# Fitting a minibinder to an Asgard RNase III protein

The target is an RNase III domain-containing protein from the Asgard archaea. Its site combines hydrophobic helix surfaces with charged side chains and neighboring loops.

Target sequence, possibly a single domain: MNLLKSVKKKSNKRGWSLLDASFINTLKFEEIFSSNDFAKFGDSVVNFIYNAAIFEAQTKLQGIKVWDSCLAEACKKSPLRSYIGSRKNKGELGDAVEAFIGYIYLTHKFPLNQMIDILAKYLKHRSGHDEKNEQELCSAAFIHLVNHLCDKLGIVDKLM

The starting binder, with 88 residues and four helices: HYPPLSRRDRRLLRRIRRFFRRFRRAARRGASLDDRRRYFRRLASQLENNRDAFLRAYLALDDDDDDDADADFDDFYAALSAAAYDDQ

Predicted structure:
């Protein structure tokens, strides 16, 4: 009768299929990018590489959750958008990027340290504490990362 | 359903947790920023080399059947989450 325990139970059981590489290899990109299991795991990966990159580029040791708007912009400005259905909000577009990065981590398609390197390159900032500028840097960094990953994997626009 | 974490997986996660404790100790010791950056990069490499163990630890987050072993997981996951979510 505890609703929160019931929800956690179901989520944990469904996510265990992510350990099965044969199962993952049968999924279409649309299924991966809309998967709640990939997105929930990928959220941890995304926040880890972002905060490591911020520390590298700006010497800030902080635990910042990446803004949904930054991830959504990276989706929109990349071929990923073409694999995601219409009528998706910012949260759902951000989840697609998290799912994508979670997928790449789990399948060894691209190293975490190189993802951190790419993000850090675009997060270097010489002055200013303006939050708007930080969000713009974050968006640019993830746009570059996501497009680099798409290029490496041969992911091109599906054509809508 | 999947079995619980194997003995090998638990040992790998304990190694990852020891690396993270070393990172926190180096920070308290006043290690240079370059040393702290190297610890992040070593942690990233450790996660890369042990991805199944990391995923299994994430999936077992709310399991209460192994409090001693999961105390190590809980410390690791909590520290990773705090590093990721601390300043919203």

Nothing here has been made or tested, and all structures and binding effects are computed. Each variant edits the best binder so far, called the template, and is compared with it.

## Helix 2 and the hydrophobic face

With leucine in place of Phe40 and valine in place of Ala44, predicted binding goes up. On helix 2, Leu40 keeps the target's Ala52 and Phe55 but gives up Phe48 and Leu61. Where alanine meets only the target's Phe48, valine also reaches Leu112, Asn113 and Ile116. The binder shifts, perhaps settling around that fuller packing, and both edits enter the template.

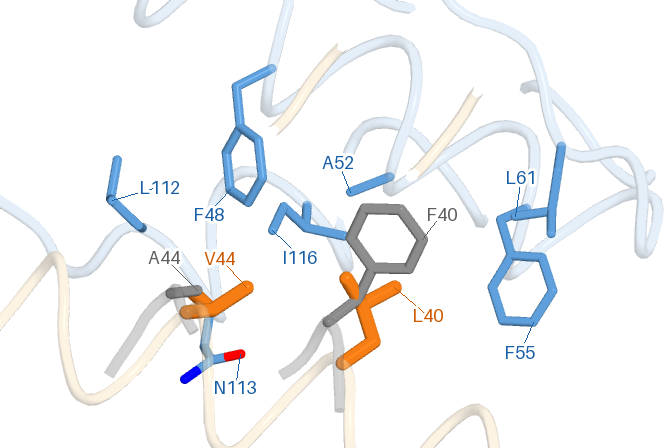
Leucine for Phe40 and valine for Ala44, old side chains gray and new orange, with target residues including Phe48, Phe55 and Ile116 in blue. These views use one predicted model apiece and draw its polar contacts as dashes; only those that persist from model to model count as bonds in the text.

For leucine in place of Val44 and lysine in place of Leu80, the binding prediction points sharply downward. No reliable bound arrangement emerges. Leucine may crowd valine's niche, while lysine brings a charge to where helix 4 rests on the target's Asn51.

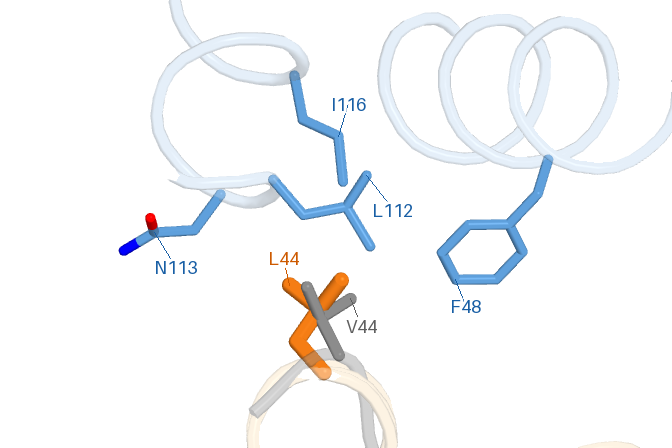
Leucine for Val44, beside target Phe48, Leu112, Asn113 and Ile116.

Putting tyrosine in place of Glu48, glutamate in place of Asp64 and tryptophan in place of Ala83 should make binding much weaker. The binder cannot be placed with confidence. Losing Glu48's hydrogen bond to the target's Leu112 backbone could be responsible, as could bulk at position 83 against the target's Leu61. Asp64 has no lasting contact to lose.

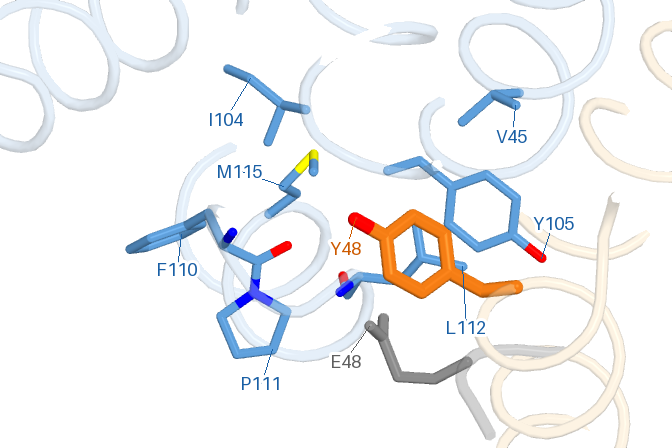
Tyrosine for Glu48, laid onto the template's pose near target Tyr105, Pro111 and Leu112.

## Helix 4 and its neighbors

After glycine in place of Asp62 and alanine in place of Ser81, predicted affinity is about the same, so neither is kept. Loop position 62 has no steady partner either way, and position 81 on helix 4 only grazes the target around Gly63.

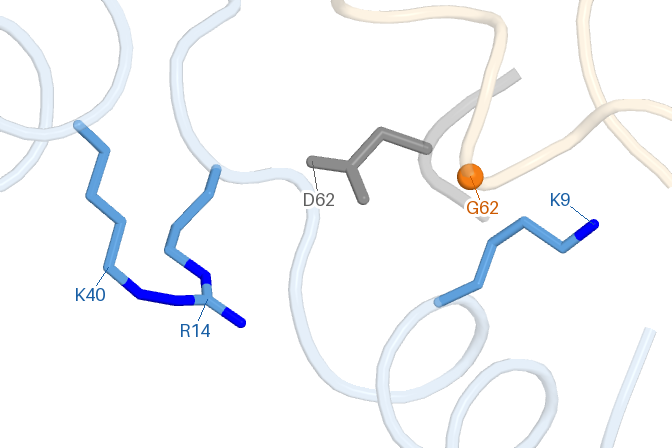
Glycine for Asp62, with target Lys9, Arg14 and Lys40.

With glycine in place of Tyr77 and isoleucine in place of Leu80, modelled binding roughly stays put, and the template stands. Helix 4 loses tyrosine's hydrogen bond to the target's Ser44 backbone and its packing on Asn47. In possible compensation, position 80 moves from the target's Asn51 to Phe48, and binder Glu48 gains a hydrogen bond to target His108.

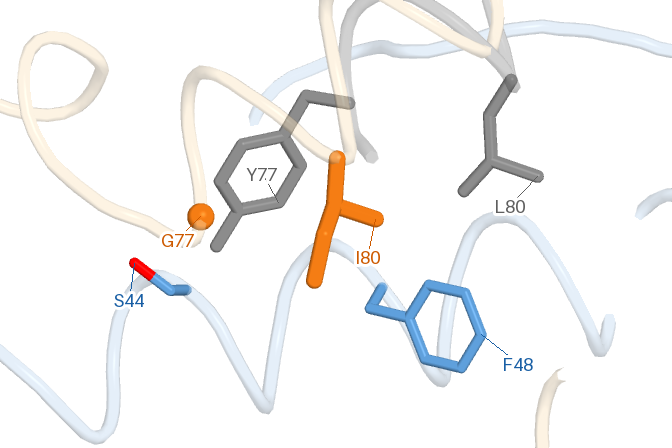
Glycine for Tyr77 and isoleucine for Leu80 near target Ser44 and Phe48, with the old binder laid onto the new pose.

Leucine in place of Arg51 and proline in place of Ala83 send predicted binding steeply downward, leaving no dependable complex. Arg51 on helix 3 normally lies against the target's Tyr105, Leu106 and His108, hydrogen-bonding to the last. Leucine's side chain cannot make that bond, and proline may distort helix 4 beside the target's Leu61.

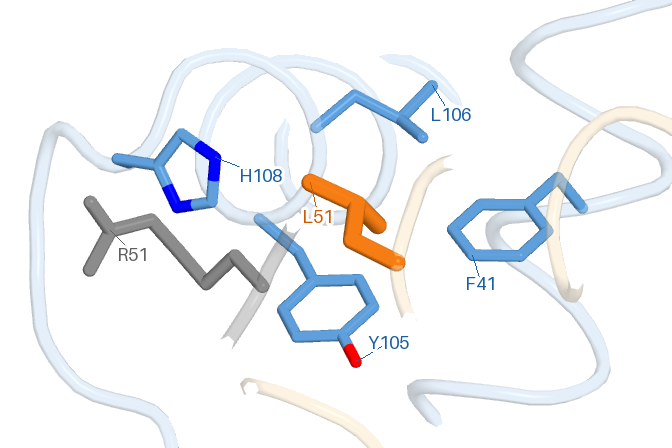
Leucine for Arg51, near target Tyr105, Leu106 and His108.

Introducing tryptophan in place of Leu40 and valine in place of Phe76 should weaken binding. The binder's placement becomes uncertain. Tryptophan may be too large for the spot against the target's Ala52 and Phe55, and valine may be too short to reach its Phe48 as phenylalanine does.

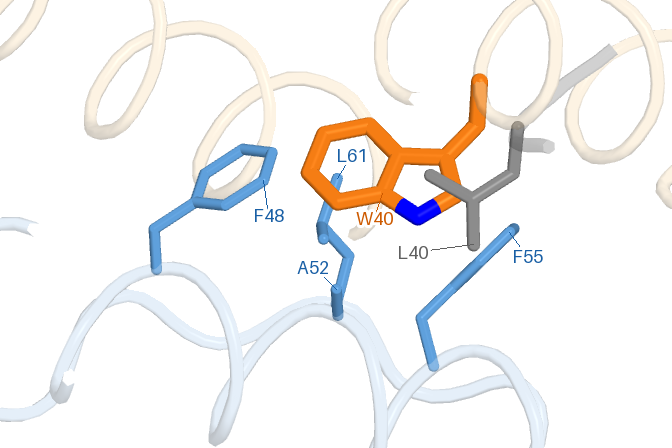
Tryptophan for Leu40, among target Phe48, Ala52, Phe55 and Leu61.

After isoleucine in place of Arg56, serine in place of Asp70 and tryptophan in place of Phe76, computed affinity is higher. Position 76 trades the target's Phe48 for Ser44, loop position 70 begins to brush its Asn47, and position 56 eases off its Leu19. The binder shifts, bringing its Phe20 onto target Phe48 and its Glu48 into a hydrogen bond with the target's Asn113 backbone. This wider rearrangement may explain the gain, and all three edits carry forward.

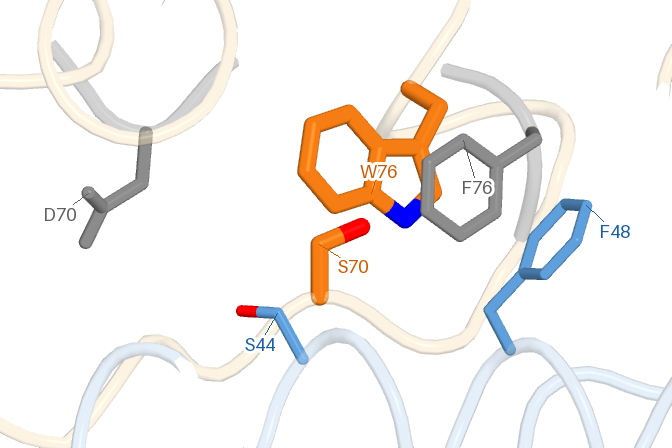
Tryptophan for Phe76 and serine for Asp70, with target Ser44 and Phe48.

## Helices 1 and 3

With tyrosine in place of Phe23 and alanine in place of Leu59, predicted binding drops a long way, and no convincing docking remains. Tyrosine adds a hydroxyl where helix 1 meets the target's nonpolar Phe55 and Leu61. Alanine removes most of the helix 3 side chain covering the target's Gly15 and Trp16. Either could be costly.

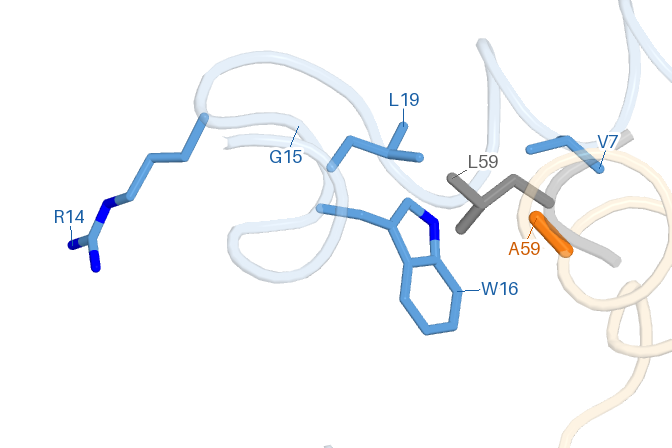
Alanine for Leu59, near target Gly15, Trp16 and Leu19.

For tyrosine in place of Ala27 and proline in place of Arg51, the predicted direction of binding is upward. Alanine scarcely reaches the target's Leu61, whereas tyrosine lies against both Leu61 and Phe55. Pro51 lacks arginine's backbone hydrogen bond to target Tyr105 but nestles against Tyr105, Leu106 and His108. Proline often suits the start of a helix, which may apply here on helix 3. Both edits join the template.

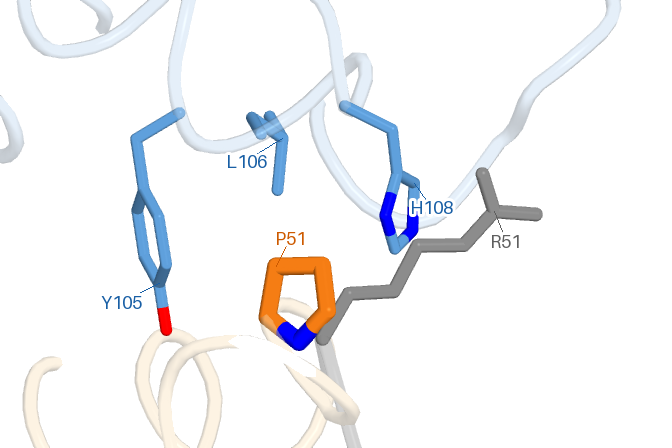
Proline for Arg51, beside target Tyr105, Leu106 and His108.

Adding tyrosine in place of Asn50 and glutamine in place of Leu55 should make binding far weaker. Loop position 50 only skims the target's Tyr105 either way. Gln55 retains leucine's target neighbors, Leu18, Leu19 and Phe41, but a polar amide probably fits poorly among them. The binder also shifts and sheds packing elsewhere.

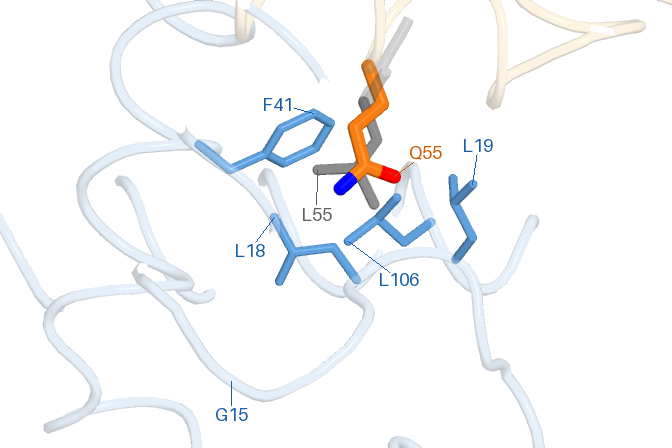
Glutamine for Leu55, among target Leu18, Leu19 and Phe41.

## Around the target's N-terminal region

After isoleucine in place of Pro3 and glutamine in place of Asp63, expected affinity is essentially unchanged, and neither loop edit is kept. Ile3 gains the target's Trp16 as binder Tyr2 loses it, apparently an even trade. Position 63 gives up only a faint touch on target Lys13.

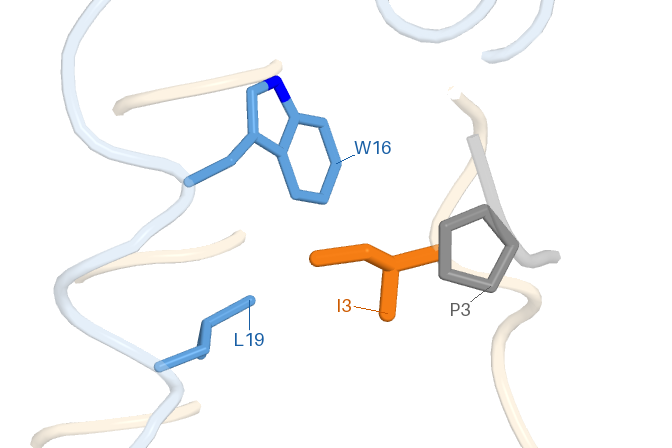
Isoleucine for Pro3, near target Trp16 and Leu19.

With isoleucine in place of Pro3 and valine in place of Tyr58, predicted binding holds about level, so the template stays. Ile3 now meets the target's Ser11. Val58 keeps the target's Phe41 and Ser44 while losing Lys13 and Lys40, suggesting that a smaller hydrophobic group can do much of this job.

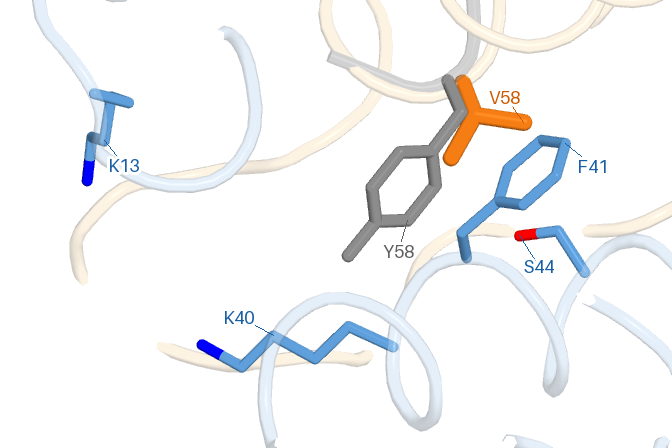
Valine for Tyr58, with target Lys13, Lys40, Phe41 and Ser44.

Tryptophan in place of Leu5, lysine in place of Leu59 and histidine in place of Asp86 move modelled binding downward. Position 5 stays unengaged as the binder shifts. Lys59 keeps the target's Trp16 but loses Ser11, Lys13 and Gly15, and His86 forfeits aspartate's hydrogen bonds to the backbone of target Ser6 and Val7. Either set of losses could matter.

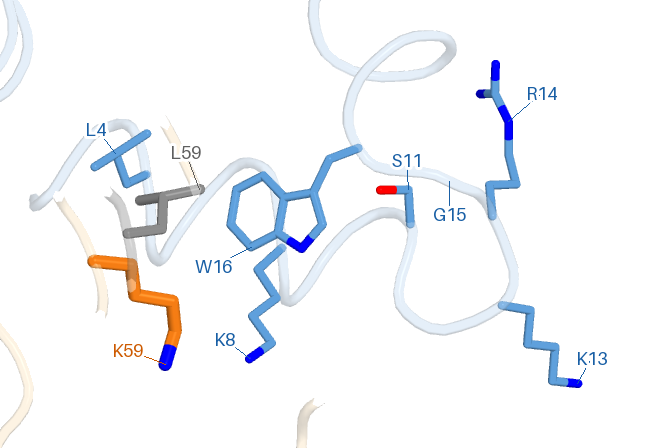
Lysine for Leu59, near target Ser11, Lys13, Gly15 and Trp16.

## The arginines of helix 2

Putting alanine in place of Arg36 and phenylalanine in place of Leu40 should weaken binding greatly. Alanine hardly reaches the target's Phe55, which arginine's long side chain lies against. Phe40 keeps leucine's target partners, Ala52 and Phe55, but binder Phe20 comes off target Phe48. Lost packing is a plausible cause, though the contacts don't fully explain so large a drop.

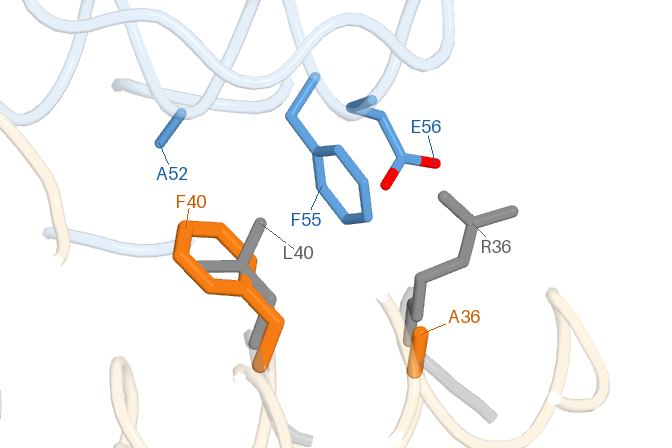
Phenylalanine for Leu40 and alanine for Arg36, beside target Ala52, Phe55 and Glu56.

After histidine in place of Arg41 and serine in place of Asp87, predicted affinity is much lower. Arg41 forms salt bridges with the target's Glu56 and Asp117 and hydrogen-bonds to Asn113. Histidine, shorter and mostly neutral, retains only Glu56, and the binder shifts. Asp87 merely grazes target Lys5, so the broken arginine network is the likelier cause.

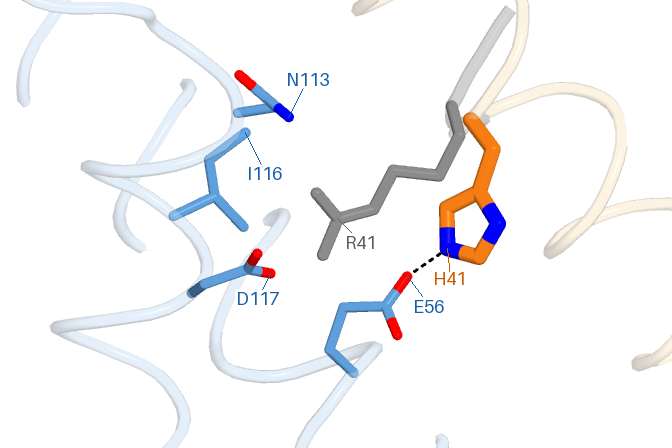
Histidine for Arg41, among target Glu56, Asn113, Ile116 and Asp117.

## The whole interface

The best design carries Tyr27, Leu40, Val44, Pro51, Ile56, Ser70 and Trp76. Its interface is modelled with confidence, and it is predicted to bind far better than the starting binder.

Its sequence: HYPPLSRRDRRLLRRIRRFFRRFRRAYRRGASLDDRRRYLRRLVSQLENNPDAFLIAYLALDDDDDDDASADFDDWYAALSAAAYDDQ

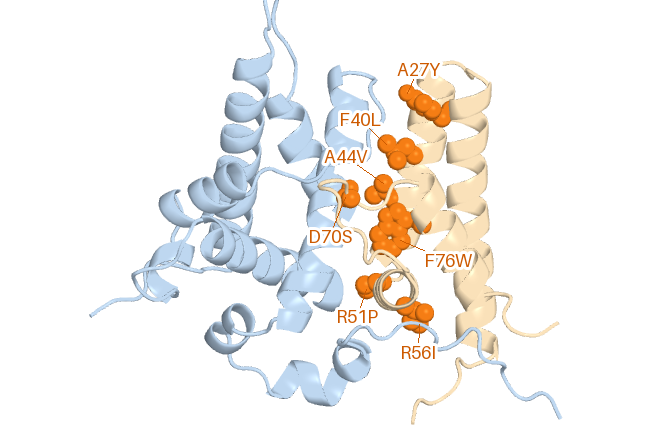
The final complex, target pale blue and binder pale orange, with side chains that differ from the start as orange spheres.

Because the edits come in groups, preferences at single positions are inferences. The predictions favor medium-sized aliphatic residues at binder positions 40 and 44, flanked by aromatics at 20, 23 and 27, to cover the target's Phe48, Phe55 and Leu61. They also favor binder Leu55 and Leu59 on the target patch around Trp16, Leu19 and Phe41, Pro51 beside target Tyr105, and Trp76 against target Ser44.

The favored polar anchors are binder Arg41, bridging the target's Glu56 and Asp117, and binder Glu48 and Asp86, accepting hydrogen bonds from its backbone. Binder positions 3, 58, 62, 63, 77 and 81 look tolerant. The predictions argue against extra bulk at 40 or 44, polar side chains at 55 or 59, trimming Arg36, Arg41 or Leu59, and proline late in helix 4.